Researcher: The target is a carboxypeptidase-like regulatory domain-containing protein from Endozoicomonas.

Target sequence: MSIFDVGKMCTFSKISGVILNNGQPVAGAKIIRETRYEKTFSDQAVTDDNGYFEMPALFVRSIAKFLPMEFGAWQSMKIVLDGTEHKIWGATKTSKEENSESKGKPLIVTCDLSDDEQVFQVSGETFFTKCKWDVEKDEPLFSDGVYFDDQIKDDNSEDVN

Starting minibinder: MSRVEEFISKLEDLAERTRNPDLRYAILNAIQFLKRKRKRGDFSPNFRDFIEFKIEEFEERVQ

Computed backbone of the complex, before any changes:
Amino acid sequence: MSIFDVGKMCTFSKISGVILNNGQPVAGAKIIRETRYEKTFSDQAVTDDNGYFEMPALFVRSIAKFLPMEFGAWQSMKIVLDGTEHKIWGATKTSKEENSESKGKPLIVTCDLSDDEQVFQVSGETFFTKCKWDVEKDEPLFSDGVYFDDQIKDDNSEDVN
Amino acid sequence: MSRVEEFISKLEDLAERTRNPDLRYAILNAIQFLKRKRKRGDFSPNFRDFIEFKIEEFEERVQ
Repeated sequence: MSIFDVGKMCTFSKISGVILNNGQPVAGAKIIRETRYEKTFSDQAVTDDNGYFEMPALFVRSIAKFLPMEFGAWQSMKIVLDGTEHKIWGATKTSKEENSESKGKPLIVTCDLSDDEQVFQVSGETFFTKCKWDVEKDEPLFSDGVYFDDQIKDDNSEDVN
Repeated sequence: MSRVEEFISKLEDLAERTRNPDLRYAILNAIQFLKRKRKRGDFSPNFRDFIEFKIEEFEERVQ
């Protein structure tokens, strides 16, 4: 690592993969990616003849990397095709490290525009996405009744430590 | 009410109004996260913006 990497925090990992529509590769689709940490940053890519795209990891520099501060970056991706926008990725990233979205593996996705958006968690962060990748999603702790018996509320005995 | 408690209150309202169980779980997870981190009422401006964006994402989908 060169010295210029000091203090870098990853806001969006390198992402690559294939854009499909109803199972068919979408060539020439414009991908607009945005992240936000203090400022909004945007970049773009265009899918090739096989629907493939690749976008680099994004970073911000801040002394906050070394401070006991909460890190949070907002992530968004959309596809522009024939004048129509298709949101394919909305997520938050609270880890400063690359590849937290994929639990350490390269973030390689397949995103089908015809699919419904899914809502799930990976490492405690919520994803709203049409994309799929090789990752173990968090198990819902609140399914099947535990959800209603263990609702997250303040303790009734707030005056007791 | 601290800013963190305001965020939690808004998320609690959203969790009660949504009928999508996956979305409700995501909202409840966010509430638990904030409750664990709320030792002080203030977050940095960037982190407050981050939480506000997260709430907006939930709001879009509760409708």

Every structure and effect here comes from computing and comparing predicted interfaces, not from measurement.

What does F47R do to the starting design?

Modeller: Predicted affinity is lower. In the binder's third helix, Phe47 rests against target Glu70, Phe71 and Gly72. Arginine forms a salt bridge with Glu70 and a hydrogen bond to the Phe71 backbone, but packs only against Glu70. The binder shifts and loses other contacts, including that of its Phe50 with target Ala73. The polar gains apparently cannot make up for the ring, and the starting design remains the reference.

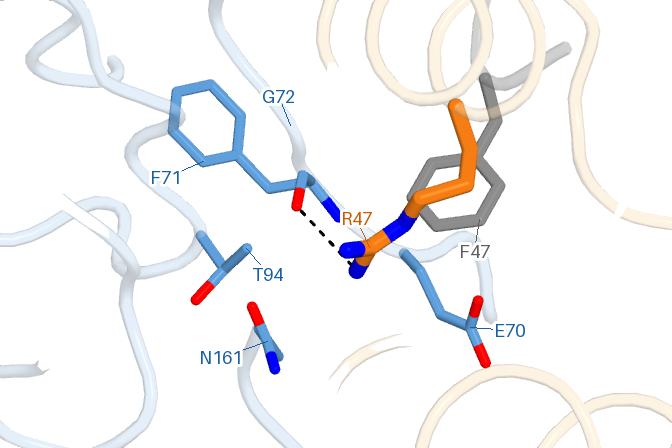
F47R beside target Glu70, Phe71 and Gly72, with the old side chain gray, the new one orange and target residues blue. Each close-up shows one of several predicted models, with close polar atoms joined by dashes; the discussion ignores those that don't recur across predictions.

Researcher: How does Q32I+F50D compare?

Modeller: Predicted binding is far weaker, and the candidate cannot be placed reliably on the target. In the reference, binder Gln32 in helix 2 touches target Ile152, while Phe50 in helix 3 covers target Gly72, Ala73, Thr92 and Thr94. Burying a charged aspartate on that uncharged patch could be costly, though the replacements are not tested separately.

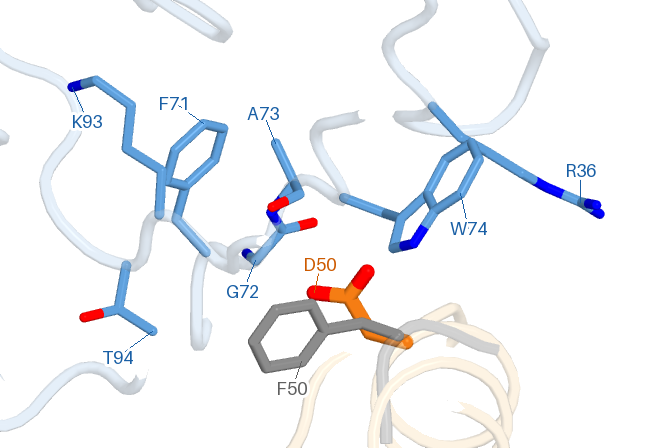
F50D laid onto the reference pose, near target Gly72, Ala73 and Thr94.

Researcher: What about R61Y?

Modeller: It is predicted to diminish binding greatly. Binder Arg61, in helix 3, pairs with target Glu117 and lies against Phe128, despite the target's positive Lys87 nearby. With tyrosine, no dependable binding arrangement emerges. Tyrosine cannot form the salt bridge, which may matter more than relief from the like charge.

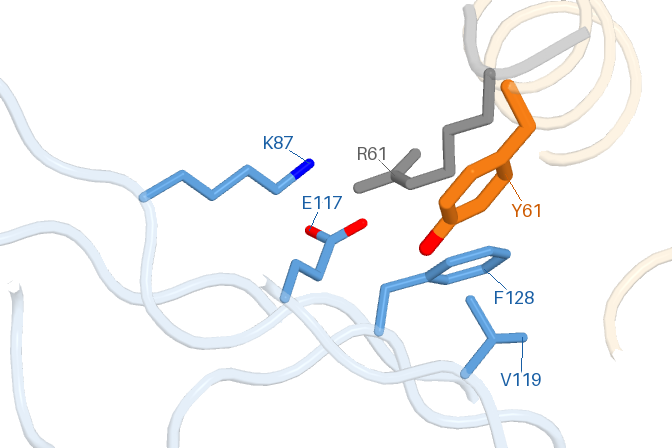
R61Y overlaid on the reference pose, with target Lys87, Glu117 and Phe128.

Researcher: And K54R?

Modeller: Computed binding is about the same, so the reference stands. Lys54 in binder helix 3 both touches and hydrogen-bonds to target Thr92. Arginine keeps the packing in a shifted pose but drops the hydrogen bond, suggesting that this bond contributes little.

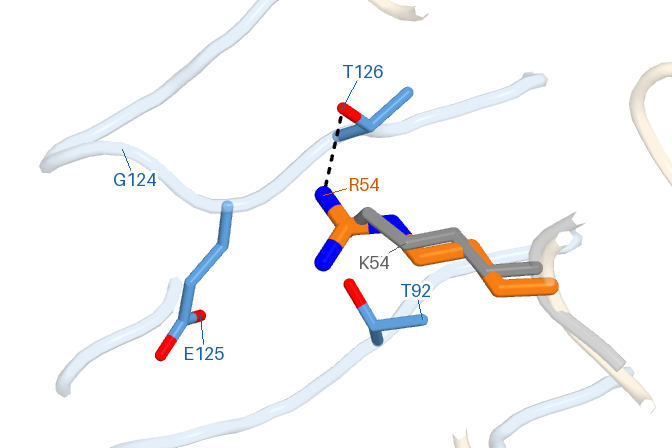
K54R near target Thr92, Glu125 and Thr126.

Researcher: What happens with R38K?

Modeller: Predicted affinity hardly moves. Neither arginine nor lysine at this position in binder helix 2 holds a lasting contact with the target, and the positive charge is preserved. The reference keeps Arg38.

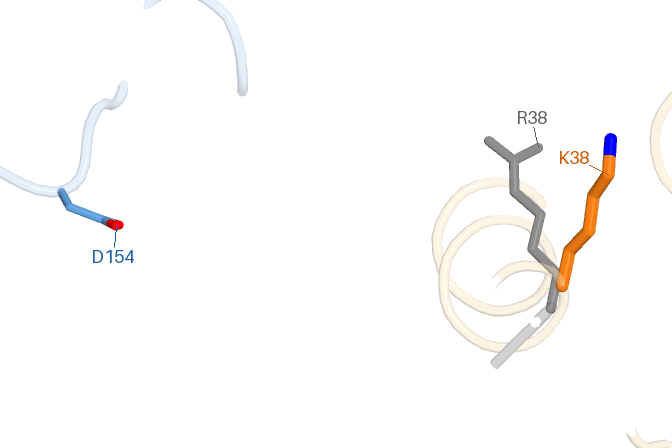
R38K shown with target Asp154.

Researcher: How does L28I+R61D fare?

Modeller: Computed binding goes down sharply, leaving no trustworthy pose. In the reference, Leu28 in binder helix 2 sits against target Tyr147, and isoleucine changes the shape offered there. Aspartate at binder position 61 would put a negative charge near target Glu117, the arginine's former partner. That fits the result for R61Y, but L28I may share the blame.

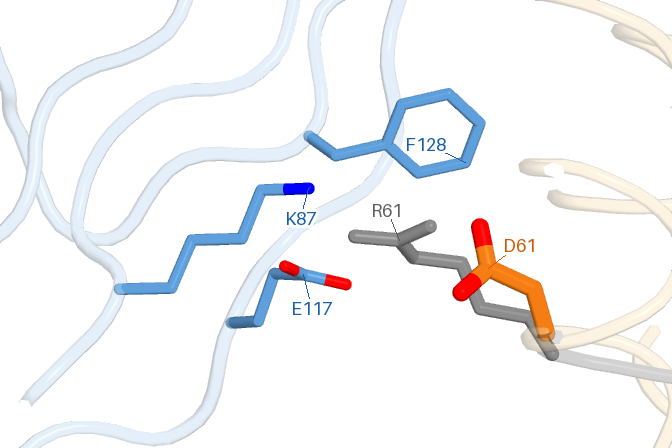
R61D placed on the reference pose, beside target Lys87, Glu117 and Phe128.

Researcher: What comes of I31E+E60A?

Modeller: Predicted binding is essentially unchanged. Binder Ile31 in helix 2 leans on target Ile152, and Glu60 in helix 3 only grazes target Lys87. The pose moves, and neither new residue engages the target consistently. Both contacts seem dispensable here, unless opposing effects cancel. Neither replacement is kept.

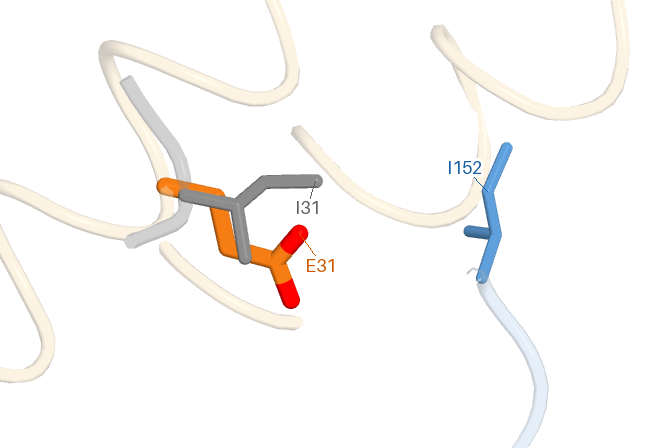
I31E shown with target Ile152.

Researcher: And K35R?

Modeller: It is expected neither to help nor to hurt. Lys35 in binder helix 2 donates a hydrogen bond to the backbone of target Ile152, whereas arginine finds no steady partner. That bond is probably worth little, and the reference stays as it is.

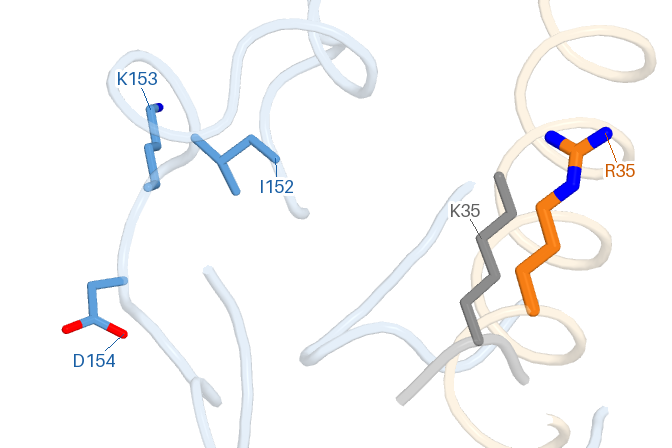
K35R with target Ile152, Lys153 and Asp154.

Researcher: What does K37Y do?

Modeller: Predicted affinity is higher, and this candidate becomes the reference. Lys37 in binder helix 2 lies against target Glu70 and forms a salt bridge with it. The tyrosine has no persistent target contact in this candidate, and binder Lys54 also loses its hydrogen bond to target Thr92. The contacts do not explain the gain.

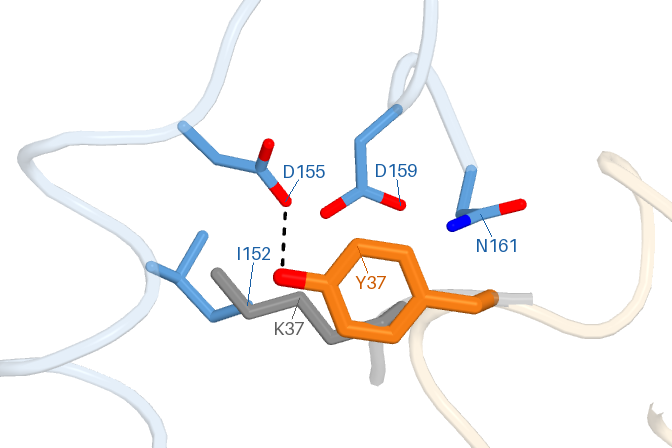
K37Y with the old binder laid onto the new pose, showing target Ile152, Asp155, Asp159 and Asn161.

Researcher: With K37Y in place, what about D22N?

Modeller: Predicted binding is weaker. Asp22 in binder helix 2 just brushes target Val119, as does asparagine. However, the binder repositions, and its Glu57 comes away from target Trp74. Removing the charge may act indirectly, since the local contact offers no explanation. Asp22 stays.

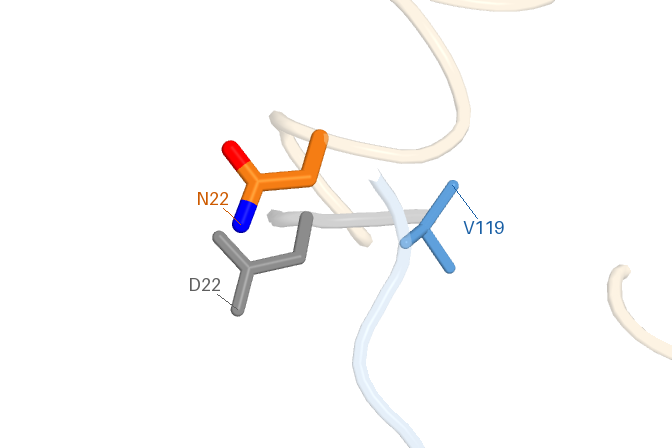
D22N beside target Val119.

Researcher: How does F47L compare?

Modeller: This replacement is expected to hurt. Leucine still reaches target Glu70, but the pose changes and the phenylalanine's contacts with target Phe71 and Gly72 disappear. Taken with F47R, this suggests that the target loop prefers a broad, flat ring to either a positive or a smaller hydrophobic side chain. The binder keeps Phe47.

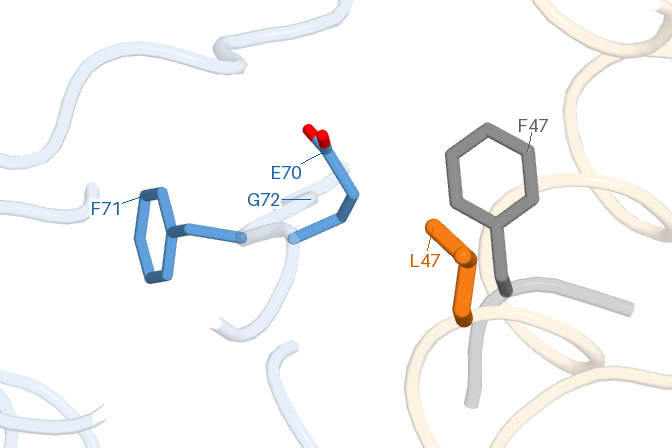
F47L next to target Glu70, Phe71 and Gly72.

Researcher: What is the effect of Q32L?

Modeller: Computed binding holds roughly level. In the current reference, binder Gln32 rests on target Phe148, while leucine meets target Ile152 instead. Binder Phe50 and Lys54 also gain contact with target Trp74. The rearrangement brings no clear predicted benefit and is not carried forward.

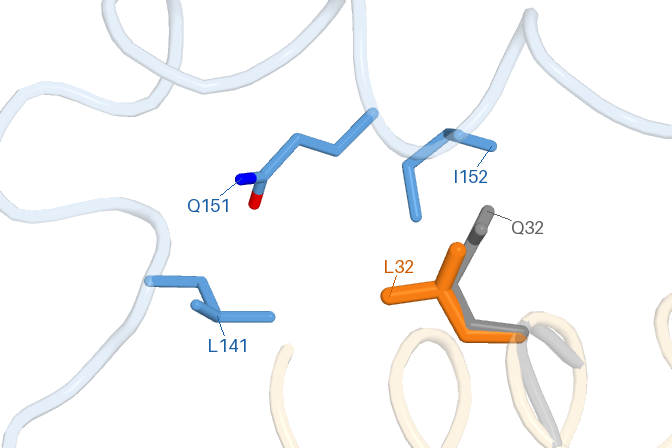
Q32L with the old binder overlaid on the new pose, near target Leu141, Gln151 and Ile152.

Researcher: And Q32M?

Modeller: Predicted affinity is again much the same. Methionine gives up the contact with target Phe148 without settling on another. Since glutamine, leucine and methionine fare alike, binder position 32 appears to carry little of the interface. Gln32 remains.

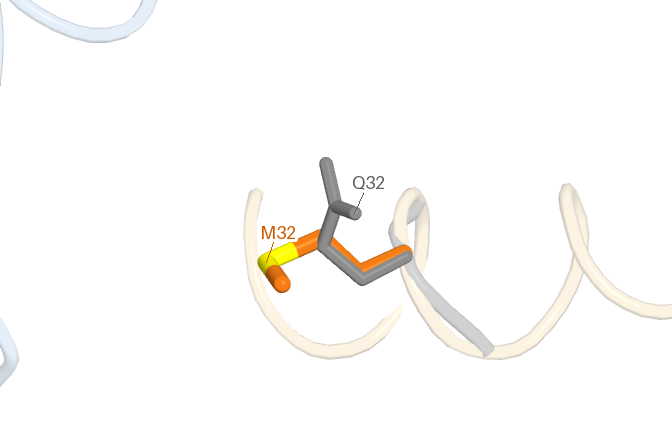
Q32M with the old binder laid onto the new pose and no target residue close enough to draw.

Researcher: What happens with F33L+R38I?

Modeller: Predicted affinity is far lower, and the binder's placement becomes uncertain. Neither Phe33 nor Arg38, both in binder helix 2, touches the target consistently in the reference, so lost contacts cannot account for it. The pair might disturb the binder's own fold or charge balance, but their effects cannot be separated. Both are dropped.

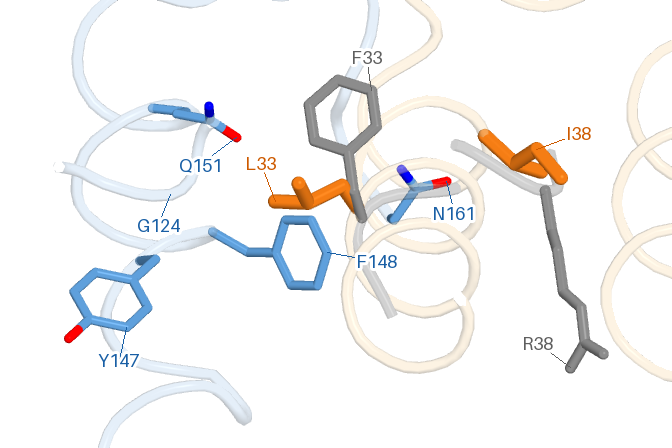
F33L+R38I laid onto the reference pose, with target Tyr147, Phe148 and Gln151.

Researcher: What about A30K?

Modeller: It is expected to hurt substantially. Ala30 in binder helix 2 has no regular target partner, and lysine makes only glancing contact with target Glu125. The pose shifts, separating binder Glu57 from target Trp74. A long, charged side chain may fit poorly where the small alanine sits, even with an opposite charge nearby. Ala30 is retained.

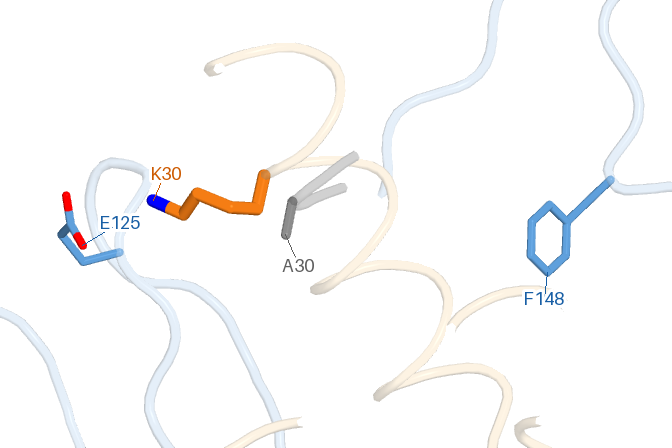
A30K with target Glu125 and Phe148.

Researcher: How does K54L fare?

Modeller: Computed binding goes up. In the reference, binder Lys54 packs against target Thr92 without a hydrogen bond. Leucine keeps that contact and, as the binder shifts, adds target Phe128. A nonpolar side chain plausibly suits the threonine methyl group and the aromatic ring better than lysine or arginine does. K54L joins K37Y in the reference.

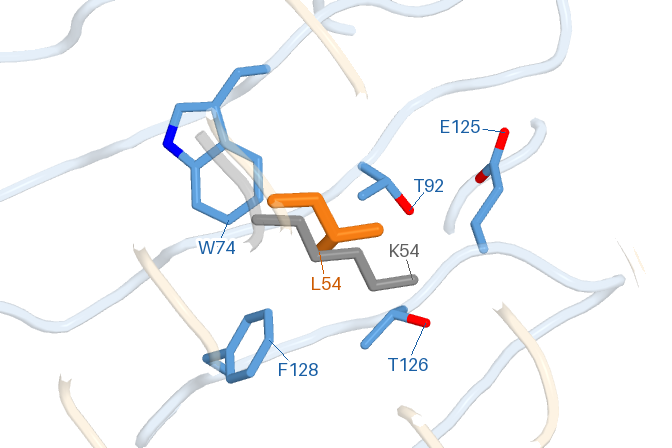
K54L among target Trp74, Thr92 and Phe128.

Researcher: What does N29I+F50M do?

Modeller: The pair is predicted to boost binding, and both replacements are kept. Asn29 in binder helix 2 hydrogen-bonds to target Gln121, whereas isoleucine only skims target Leu141. Binder Met50 covers the same target residues as phenylalanine: Gly72, Ala73, Thr92 and Thr94. Unlike aspartate, it keeps that position nonpolar.

The pose also adjusts. Binder Leu28 gains packing with target Ile152, Lys35 bonds to that residue's backbone, and binder Asn46 bonds to the backbone of target Gly72. In exchange, Asn46 leaves target Glu38, and binder Phe43 leaves target Glu70. This reseating may underlie the gain, but neither replacement can be credited alone.

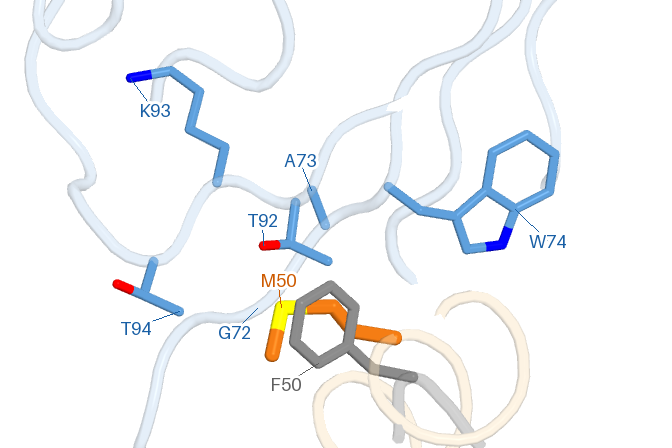
F50M against target Gly72, Ala73, Thr92 and Thr94.

Researcher: Which design is best overall?

Modeller: The one carrying N29I+K37Y+F50M+K54L, whose predicted binding is far stronger than the starting design's and whose interface is modelled with confidence.

Its sequence: MSRVEEFISKLEDLAERTRNPDLRYAILIAIQFLKRYRKRGDFSPNFRDMIEFLIEEFEERVQ

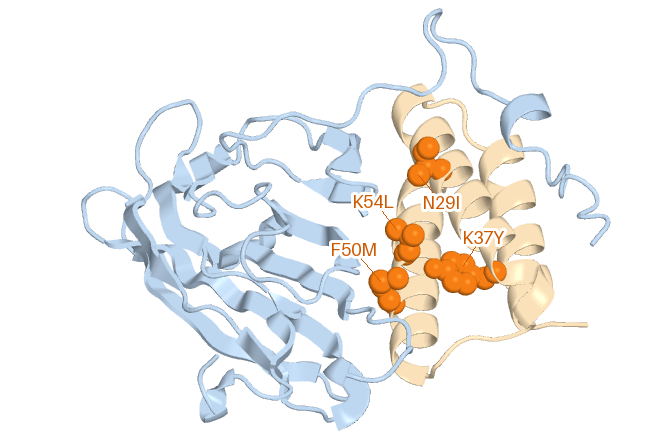
The whole final complex, with the target pale blue, the binder pale orange and side chains that differ from the start as orange spheres.

Researcher: What does this target want from a binder?

Modeller: The predictions favor a nonpolar face on binder helix 3. That means an aromatic ring at 47 against target Glu70 and Phe71, a hydrophobic residue such as methionine at 50 over target Gly72, Ala73, Thr92 and Thr94, and leucine at 54 between target Thr92 and Phe128. Binder Phe53 and Phe58, neither varied, extend this face to target Trp74 and Phe128 respectively.

Complementary charges border it. Binder Arg61, paired with target Glu117, has the best support. The final model also pairs binder Asp49 with target Arg36, and binder Glu57 and Glu60 with target Lys87.

On helix 2, binder Tyr25 and Leu28 supply bulky side chains for the target stretch from Pro140 to Ile152, while binder Arg38 and Arg40 pair with target Asp154 and Glu70 respectively. Tyrosine is favored over lysine at binder position 37 and touches target Glu70 in the final model, though its advantage remains unexplained. Binder positions 31, 32 and 35 seem more tolerant.

For the binder, the predictions argue against removing the ring at 47, replacing Arg61, changing Asp22 to asparagine or putting lysine at 30. They also caution against F33L+R38I and against aspartate at 50, although that evidence comes only from paired replacements.